# Tuning a nanobody against phosphoribosyl-AMP cyclohydrolase

The starting design is a 117-residue nanobody that sits against strands of phosphoribosyl-AMP cyclohydrolase and a neighbouring helix, using all three of its binding loops (CDRs). Every structure and outcome here is computed, with nothing measured at the bench.

Target sequence: MEEFDVDLDFGGAGHTDDGDGLVAVIAQDADSRDVLMLAYATREAVARTATTGRAHYYSRSRDELWEKGATSGNTQSVDEIRVDCDGDALLYLVAQTGGACHTGHESCFHRTLDGDTVGDQVFDPDDAY

Starting nanobody: QVQLQESGGGLVQPGGSLRLSCAASGFTFSRANMRWYRQAPGEEREFVAFITFDGDDTNYADSVKGRFTISRDNGKNTLYLQMNSLKPEDTAVYFCVASRIFRPPSWGQGTQVTVSS

The predicted pose of the binder on its target:
């Protein structure tokens, strides 16, 4: 198991089906400062991110570790990882290739509560997925 | 200790070309995303170009797209910026910036580029 200098509370954002602890992860574009997505990571996903420089997450719906954009090419190259004060969430400052959302938008936060769309669609999801 | 040493700046006429270099030491260059920034007198620092640690992805400010090319040689621990079709508004100090996952970014001292007729 990887050791970090800070005390992370894996499990603060839930657990995998196998009982591994999760932290929440916010991905933010390092240049625009736009919040791109919220996801989850096991200790292994965080360790792979730190080792490879490419963002890795844990999909609760597919019950698997995954590298963002490995298939689609919409990768996230990680500049810096920051830890929230409780240790149960991380901030990935990333350089996003293409769009962060499977809908083709730059950000997964592209709808208002009234249902309006904000932000740009930067690729056709039918071509990438 | 982290060192980023820019070179290649100078005086050039409009329409001319320059190639900037940034020699890196004191960290694992091949694991760092790299950027060029610039700063004109009295202005804020401005993003110019970005390249991933492996060189697979690049991005540019709109003002330099098609004129500037960022590249890297991980075997020589060196970052480059090829600047073509230079304009007076490109006049600035150019900075090499290294991003590392566990540390805040490191900045070079900068190299002056002056585009004047």

Numbering runs sequentially along each chain, without an antibody scheme. In CDR1, N33 hydrogen-bonds to target S77 and D79, and R35 forms salt bridges with target D31 and D79. In CDR2, F50 rests on target A95 and F53 on target G53 and R54. Binder D54 and D57 both pair with that arginine.

In CDR3, S99 lies against target D79 and F102 against target F4 and A50. Binder I101 nestles among target A50, V78 and I81, its backbone hydrogen-bonded to the backbones of D79 and I81.

Each mutant is compared with the working design, the best one so far.

## T to S at position 52

Problem: Does this mutation leave the target more firmly bound?

Solution: No, it is predicted to be held about as firmly. In CDR2, T52 only grazes target R54 and S77, and serine still grazes S77. The missing methyl group seems to matter little, and T52 stays.

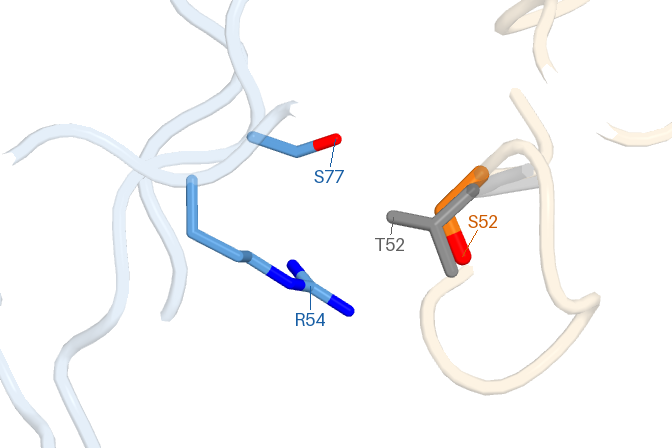
T to S at position 52 near target R54 and S77, with the old side chain gray, the new one orange and target residues blue. Dashes in these pictures mark polar contacts in a single prediction; some don't hold up in repeat predictions, and the text doesn't count them.

## R to Y at position 100

Problem: Is this mutant a weaker or stronger partner?

Solution: Weaker, the prediction says. R100 in CDR3 brushes target D79 and E80, while the tyrosine mutant cannot be placed reliably. A positive charge may help near these acids even without close contact. R100 stays.

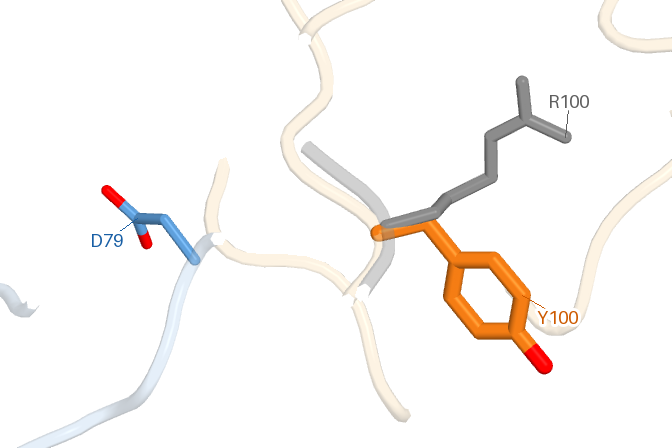
R to Y at position 100, beside target D79.

## D to R at position 57

Problem: Good idea or bad idea for binding?

Solution: Neither, really, as predicted binding holds about steady. D57 in CDR2 forms a salt bridge with target R54 and leans on T97. Arginine instead hydrogen-bonds to the backbone of target Q96, plausibly an even trade. D57 stays.

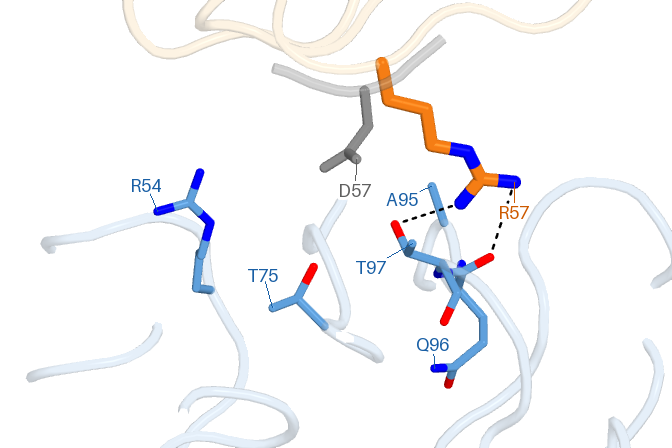
D to R at position 57, with target R54, Q96 and T97.

## F to R at position 53

Problem: How does this change binding?

Solution: It boosts predicted binding. F53 in CDR2 lies against target G53 and R54, whereas arginine hydrogen-bonds to the backbone of T51 in the target's helix. Binder D57 loses its salt bridge to target R54, so the new bond may be worth more than the contacts given up. R53 joins the working design.

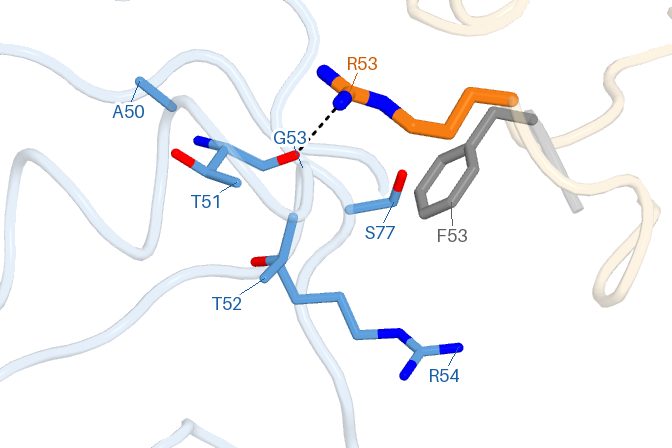
F to R at position 53, with target T51, G53 and R54.

## I to P at position 101

Problem: Which describes this mutant better, a stronger binder than the working design or a weaker one?

Solution: A far weaker one, as modelled. I101 supplies hydrophobic packing and backbone hydrogen bonds to the target strand at D79 and I81. The mutant has no dependable placement. Proline lacks a backbone NH and has a compact ring, so it probably compromises both roles. I101 stays.

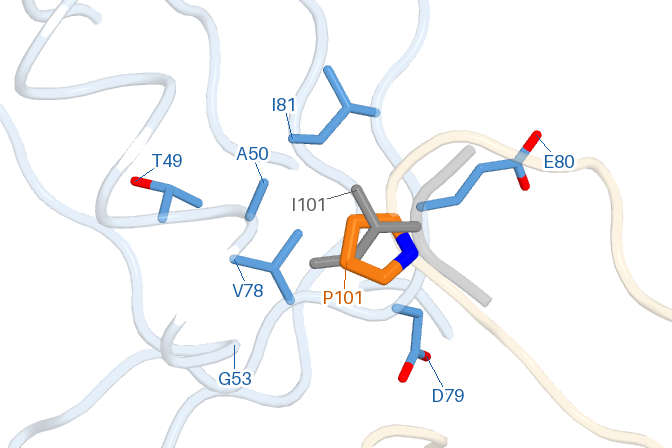
I to P at position 101, with target A50, V78, D79 and I81.

## R to K at position 35

Problem: Is this affinity-enhancing, affinity-reducing or affinity-neutral?

Solution: Strongly affinity-reducing in the prediction. R35 bridges target D31 and D79, and with lysine the binding geometry becomes uncertain. Charge alone appears insufficient: arginine's broad guanidinium group can span two carboxylates more readily than lysine's amine. R35 stays.

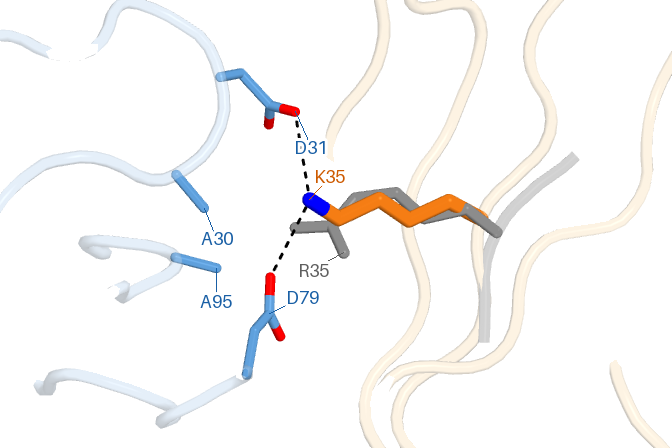
R to K at position 35, with target D31 and D79.

## S to L at position 99

Problem: Does leucine here hold the target more firmly?

Solution: No, the computed hold is much less firm. Leucine touches target D79 as serine does, but binder I101 loses its backbone hydrogen bond to that residue. The extra bulk may push CDR3 away from the strand. S99 stays.

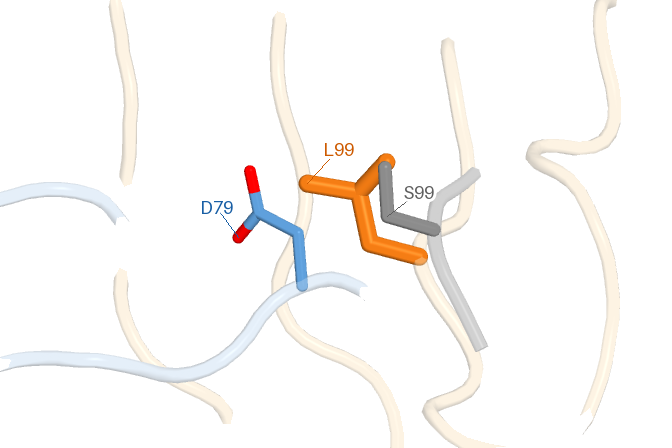
S to L at position 99, beside target D79.

## F to L at position 102

Problem: Does this make a weaker or stronger partner?

Solution: Weaker, it appears from the prediction. F102 reaches both target F4 and A50, while leucine reaches only F4. Binder I101 also loses its backbone bond to target D79. The smaller side chain seems to cover this hydrophobic patch less fully, and F102 stays.

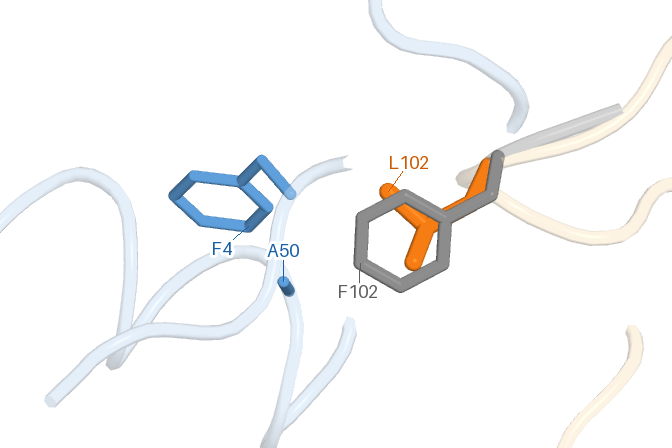
F to L at position 102, with target F4 and A50.

## N to L at position 33

Problem: Is this a good move or a bad one for binding?

Solution: A bad one, with a steep drop in predicted binding. N33 hydrogen-bonds to target S77 and D79, and the mutant yields no trustworthy arrangement. Leucine is similar in size, but its side chain cannot make those bonds, which likely explains the loss. N33 stays.

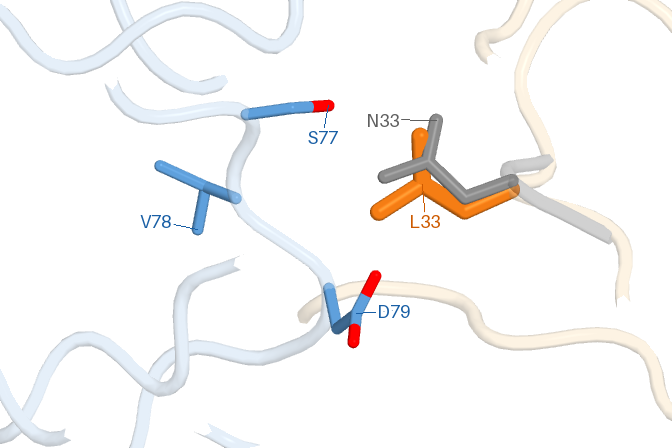
N to L at position 33, laid onto the working design's pose, with target S77, V78 and D79.

## P to R at position 105

Problem: Briefly, what does this do to binding?

Solution: It strengthens modelled binding. P105 in CDR3 only skims target E80. Arginine forms salt bridges with target D31 and D79 and hydrogen-bonds to the backbone of A30.

Other binder residues gain contacts too: R35 and framework F47 settle against target D31, and framework Y37 hydrogen-bonds to it. This acidic patch appears to have room for a second long, positive side chain. R105 joins R53 in the working design.

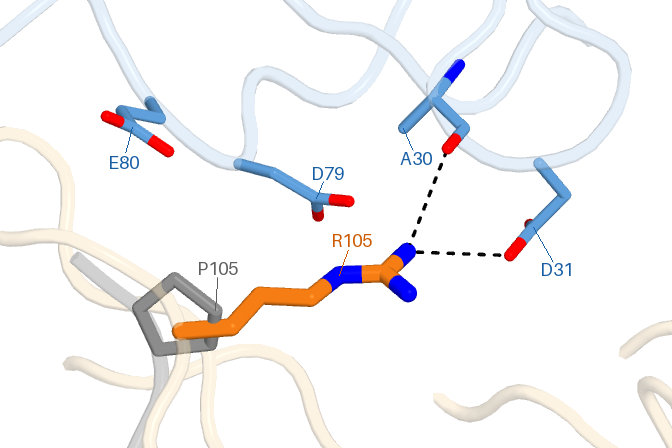
P to R at position 105, with target A30, D31, D79 and E80.

## S to V at position 99

Problem: Is this mutant better described as stronger or weaker than the working design?

Solution: Much weaker, by prediction. Serine fits against target D79, but the valine mutant's position is unclear. Together with the leucine result, this suggests that a larger, nonpolar group is unwelcome beside that aspartate. S99 stays.

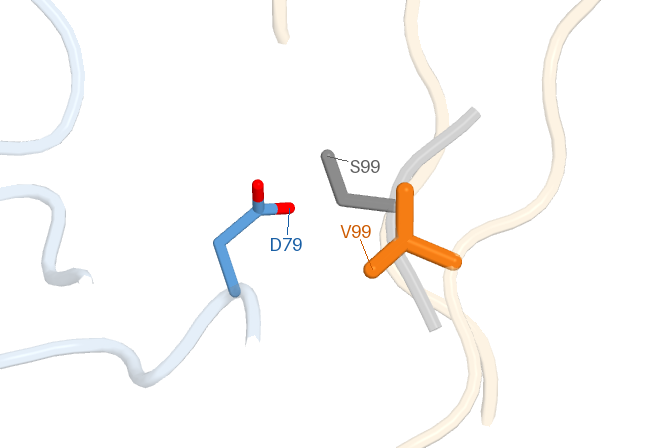
S to V at position 99, beside target D79.

## R to H at position 35

Problem: Does this count as enhancing, reducing or neutral for affinity?

Solution: Reducing, by a large computed margin. R35 now presses against target D31 while bridging D31 and D79, and the histidine mutant cannot be positioned with confidence. Shorter and mostly uncharged, histidine probably cannot replace those salt bridges. R35 stays.

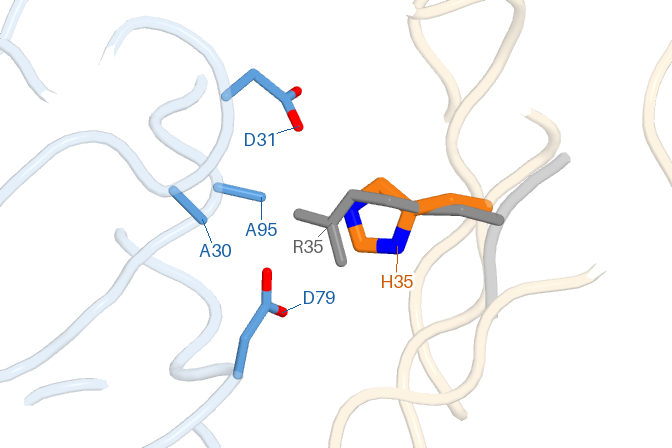
R to H at position 35, with target D31 and D79.

## R to P at position 35

Problem: Is the target bound more firmly with proline here?

Solution: No, it is expected to be bound far less firmly. No reliable complex emerges. Proline has no charge to offer target D31 and D79 in arginine's place, and it may also distort the nanobody's backbone. R35 stays.

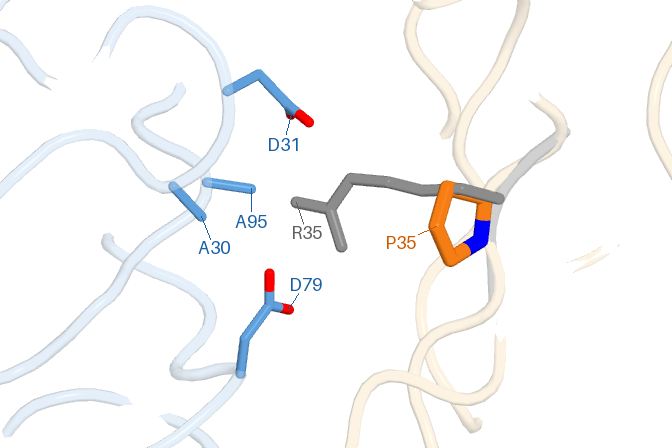
R to P at position 35, laid onto the working design's pose, with target D31 and D79.

## R to K at position 103

Problem: Is the lysine mutant a weaker or stronger partner?

Solution: Stronger, according to the prediction. Arginine and lysine at this CDR3 position both make only glancing contact with target E80, so the contacts do not explain the gain. K103 joins R53 and R105 in the working design.

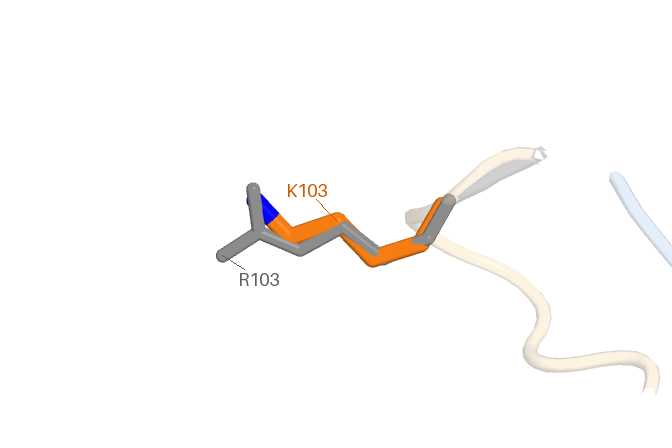
R to K at position 103, with no target residue close enough to be drawn.

## I to P at position 101, in the updated design

Problem: With K103 and R105 present, good idea or bad idea?

Solution: Bad idea, since predicted binding falls sharply. Proline keeps the packing and backbone bond with target I81, but loses isoleucine's contacts with A50 and V78 and its backbone bond to D79. Binder R100 picks up a backbone bond to target D79, apparently too little to compensate. I101 stays.

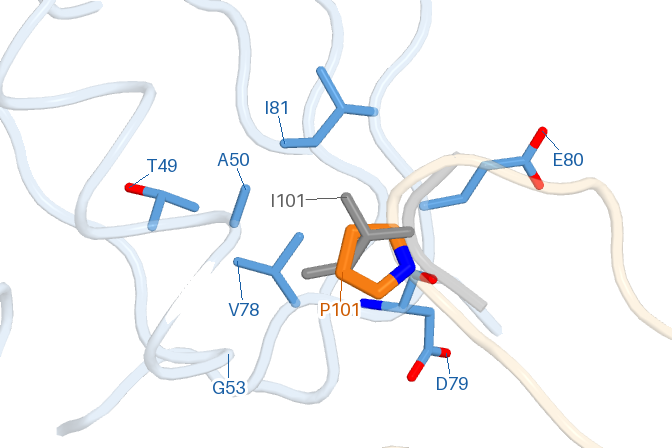
I to P at position 101, with target A50, V78, D79 and I81.

## I to H at position 101

Problem: In short, how does histidine here affect binding?

Solution: It severely erodes predicted binding, leaving the bound arrangement uncertain. Unlike proline, histidine retains a backbone NH, so that alone seems insufficient. Its polar ring probably fits poorly where isoleucine meets target A50, V78 and I81. I101 stays.

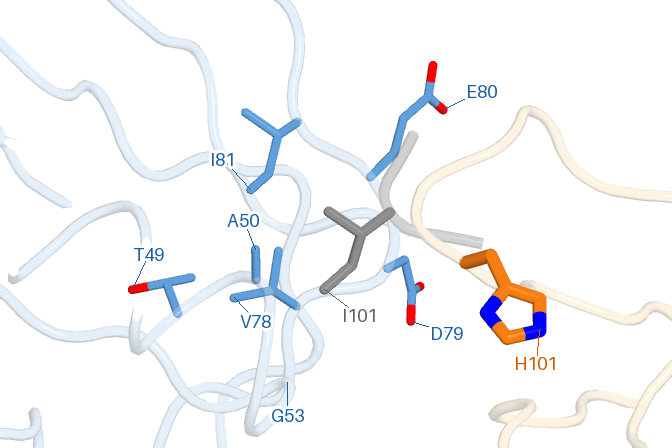
I to H at position 101, with target A50, V78 and I81.

## R to Y at position 100, in the updated design

Problem: Alongside R53, K103 and R105, does tyrosine give a stronger binder or a weaker one?

Solution: A weaker one, as computed. Tyrosine keeps a faint contact with target D79 but loses arginine's light touch on E80. As before, removing a positive charge near these acids is a plausible cause. R100 stays.

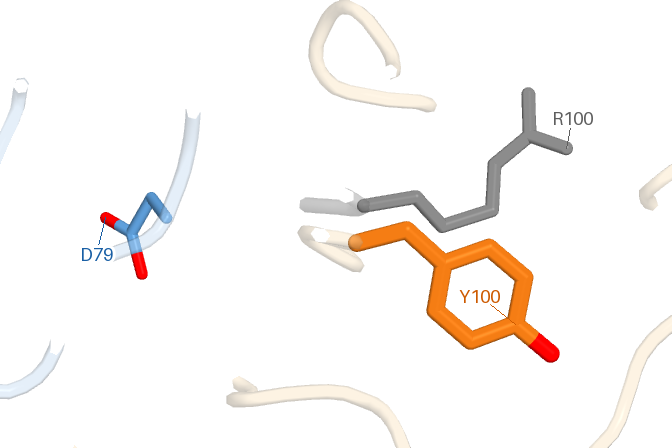
R to Y at position 100, beside target D79.

## F to L at position 102, in the updated design

Problem: With K103 and R105 in place, is this affinity-enhancing, affinity-reducing or neutral?

Solution: It is predicted to be affinity-reducing. Leucine again keeps target F4 and loses A50. This time binder I101 retains its backbone bonds, which points to the missing A50 contact as the shared cause. F102 stays.

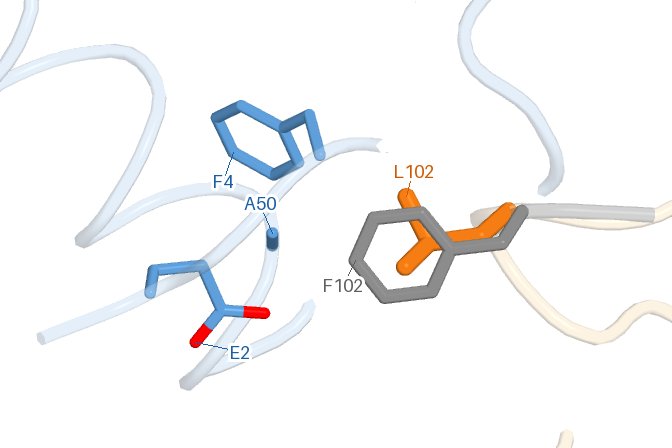
F to L at position 102, with target E2, F4 and A50.

## The resulting design

The best design carries F to R at position 53, R to K at position 103 and P to R at position 105. It is predicted to bind far better than the starting nanobody, with moderate confidence in the modelled interface.

Its sequence: QVQLQESGGGLVQPGGSLRLSCAASGFTFSRANMRWYRQAPGEEREFVAFITRDGDDTNYADSVKGRFTISRDNGKNTLYLQMNSLKPEDTAVYFCVASRIFKPRSWGQGTQVTVSS

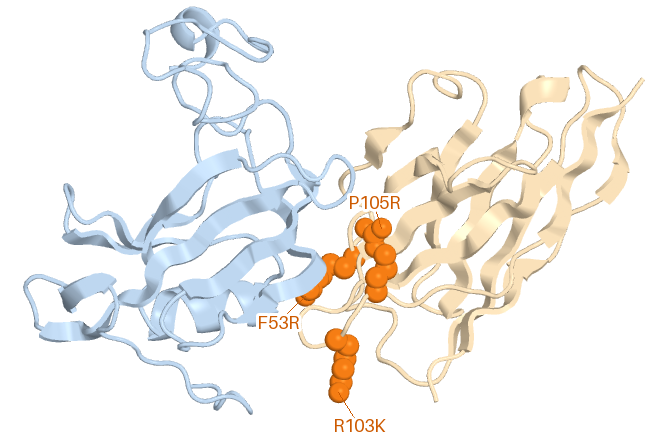
The whole complex, with the target pale blue, the binder pale orange and the mutated side chains R53, K103 and R105 as orange spheres.

## What this target wants from a binder

The predictions favor an interface built around target D79. Binder R35 and R105 both form salt bridges with it and with target D31, which framework Y37 and F47 also engage. Position 35 appears to need arginine specifically, since even lysine fares badly. Position 33 favors a polar side chain able to hydrogen-bond to target S77 and D79.

In CDR3, they favor a small serine at 99, a positive charge at 100, a hydrophobic isoleucine with a free backbone NH at 101, and a phenylalanine at 102 that spans target F4 and A50. Lysine is preferred to arginine at 103, for unclear reasons.

CDR2 looks more forgiving. F50 remains against target A95, and arginine at 53 is favored, reaching the backbone of target T51. Positions 52 and 57 tolerate the mutations tried, and the best design does without the original salt bridges to target R54.

The predictions argue against larger nonpolar residues at 99, proline or histidine at 101, leucine at 33 or 102, and tyrosine at 100. Extra positive charge is no general recipe either: arginine improves predicted binding at 53 and 105, yet brings no clear gain at 57.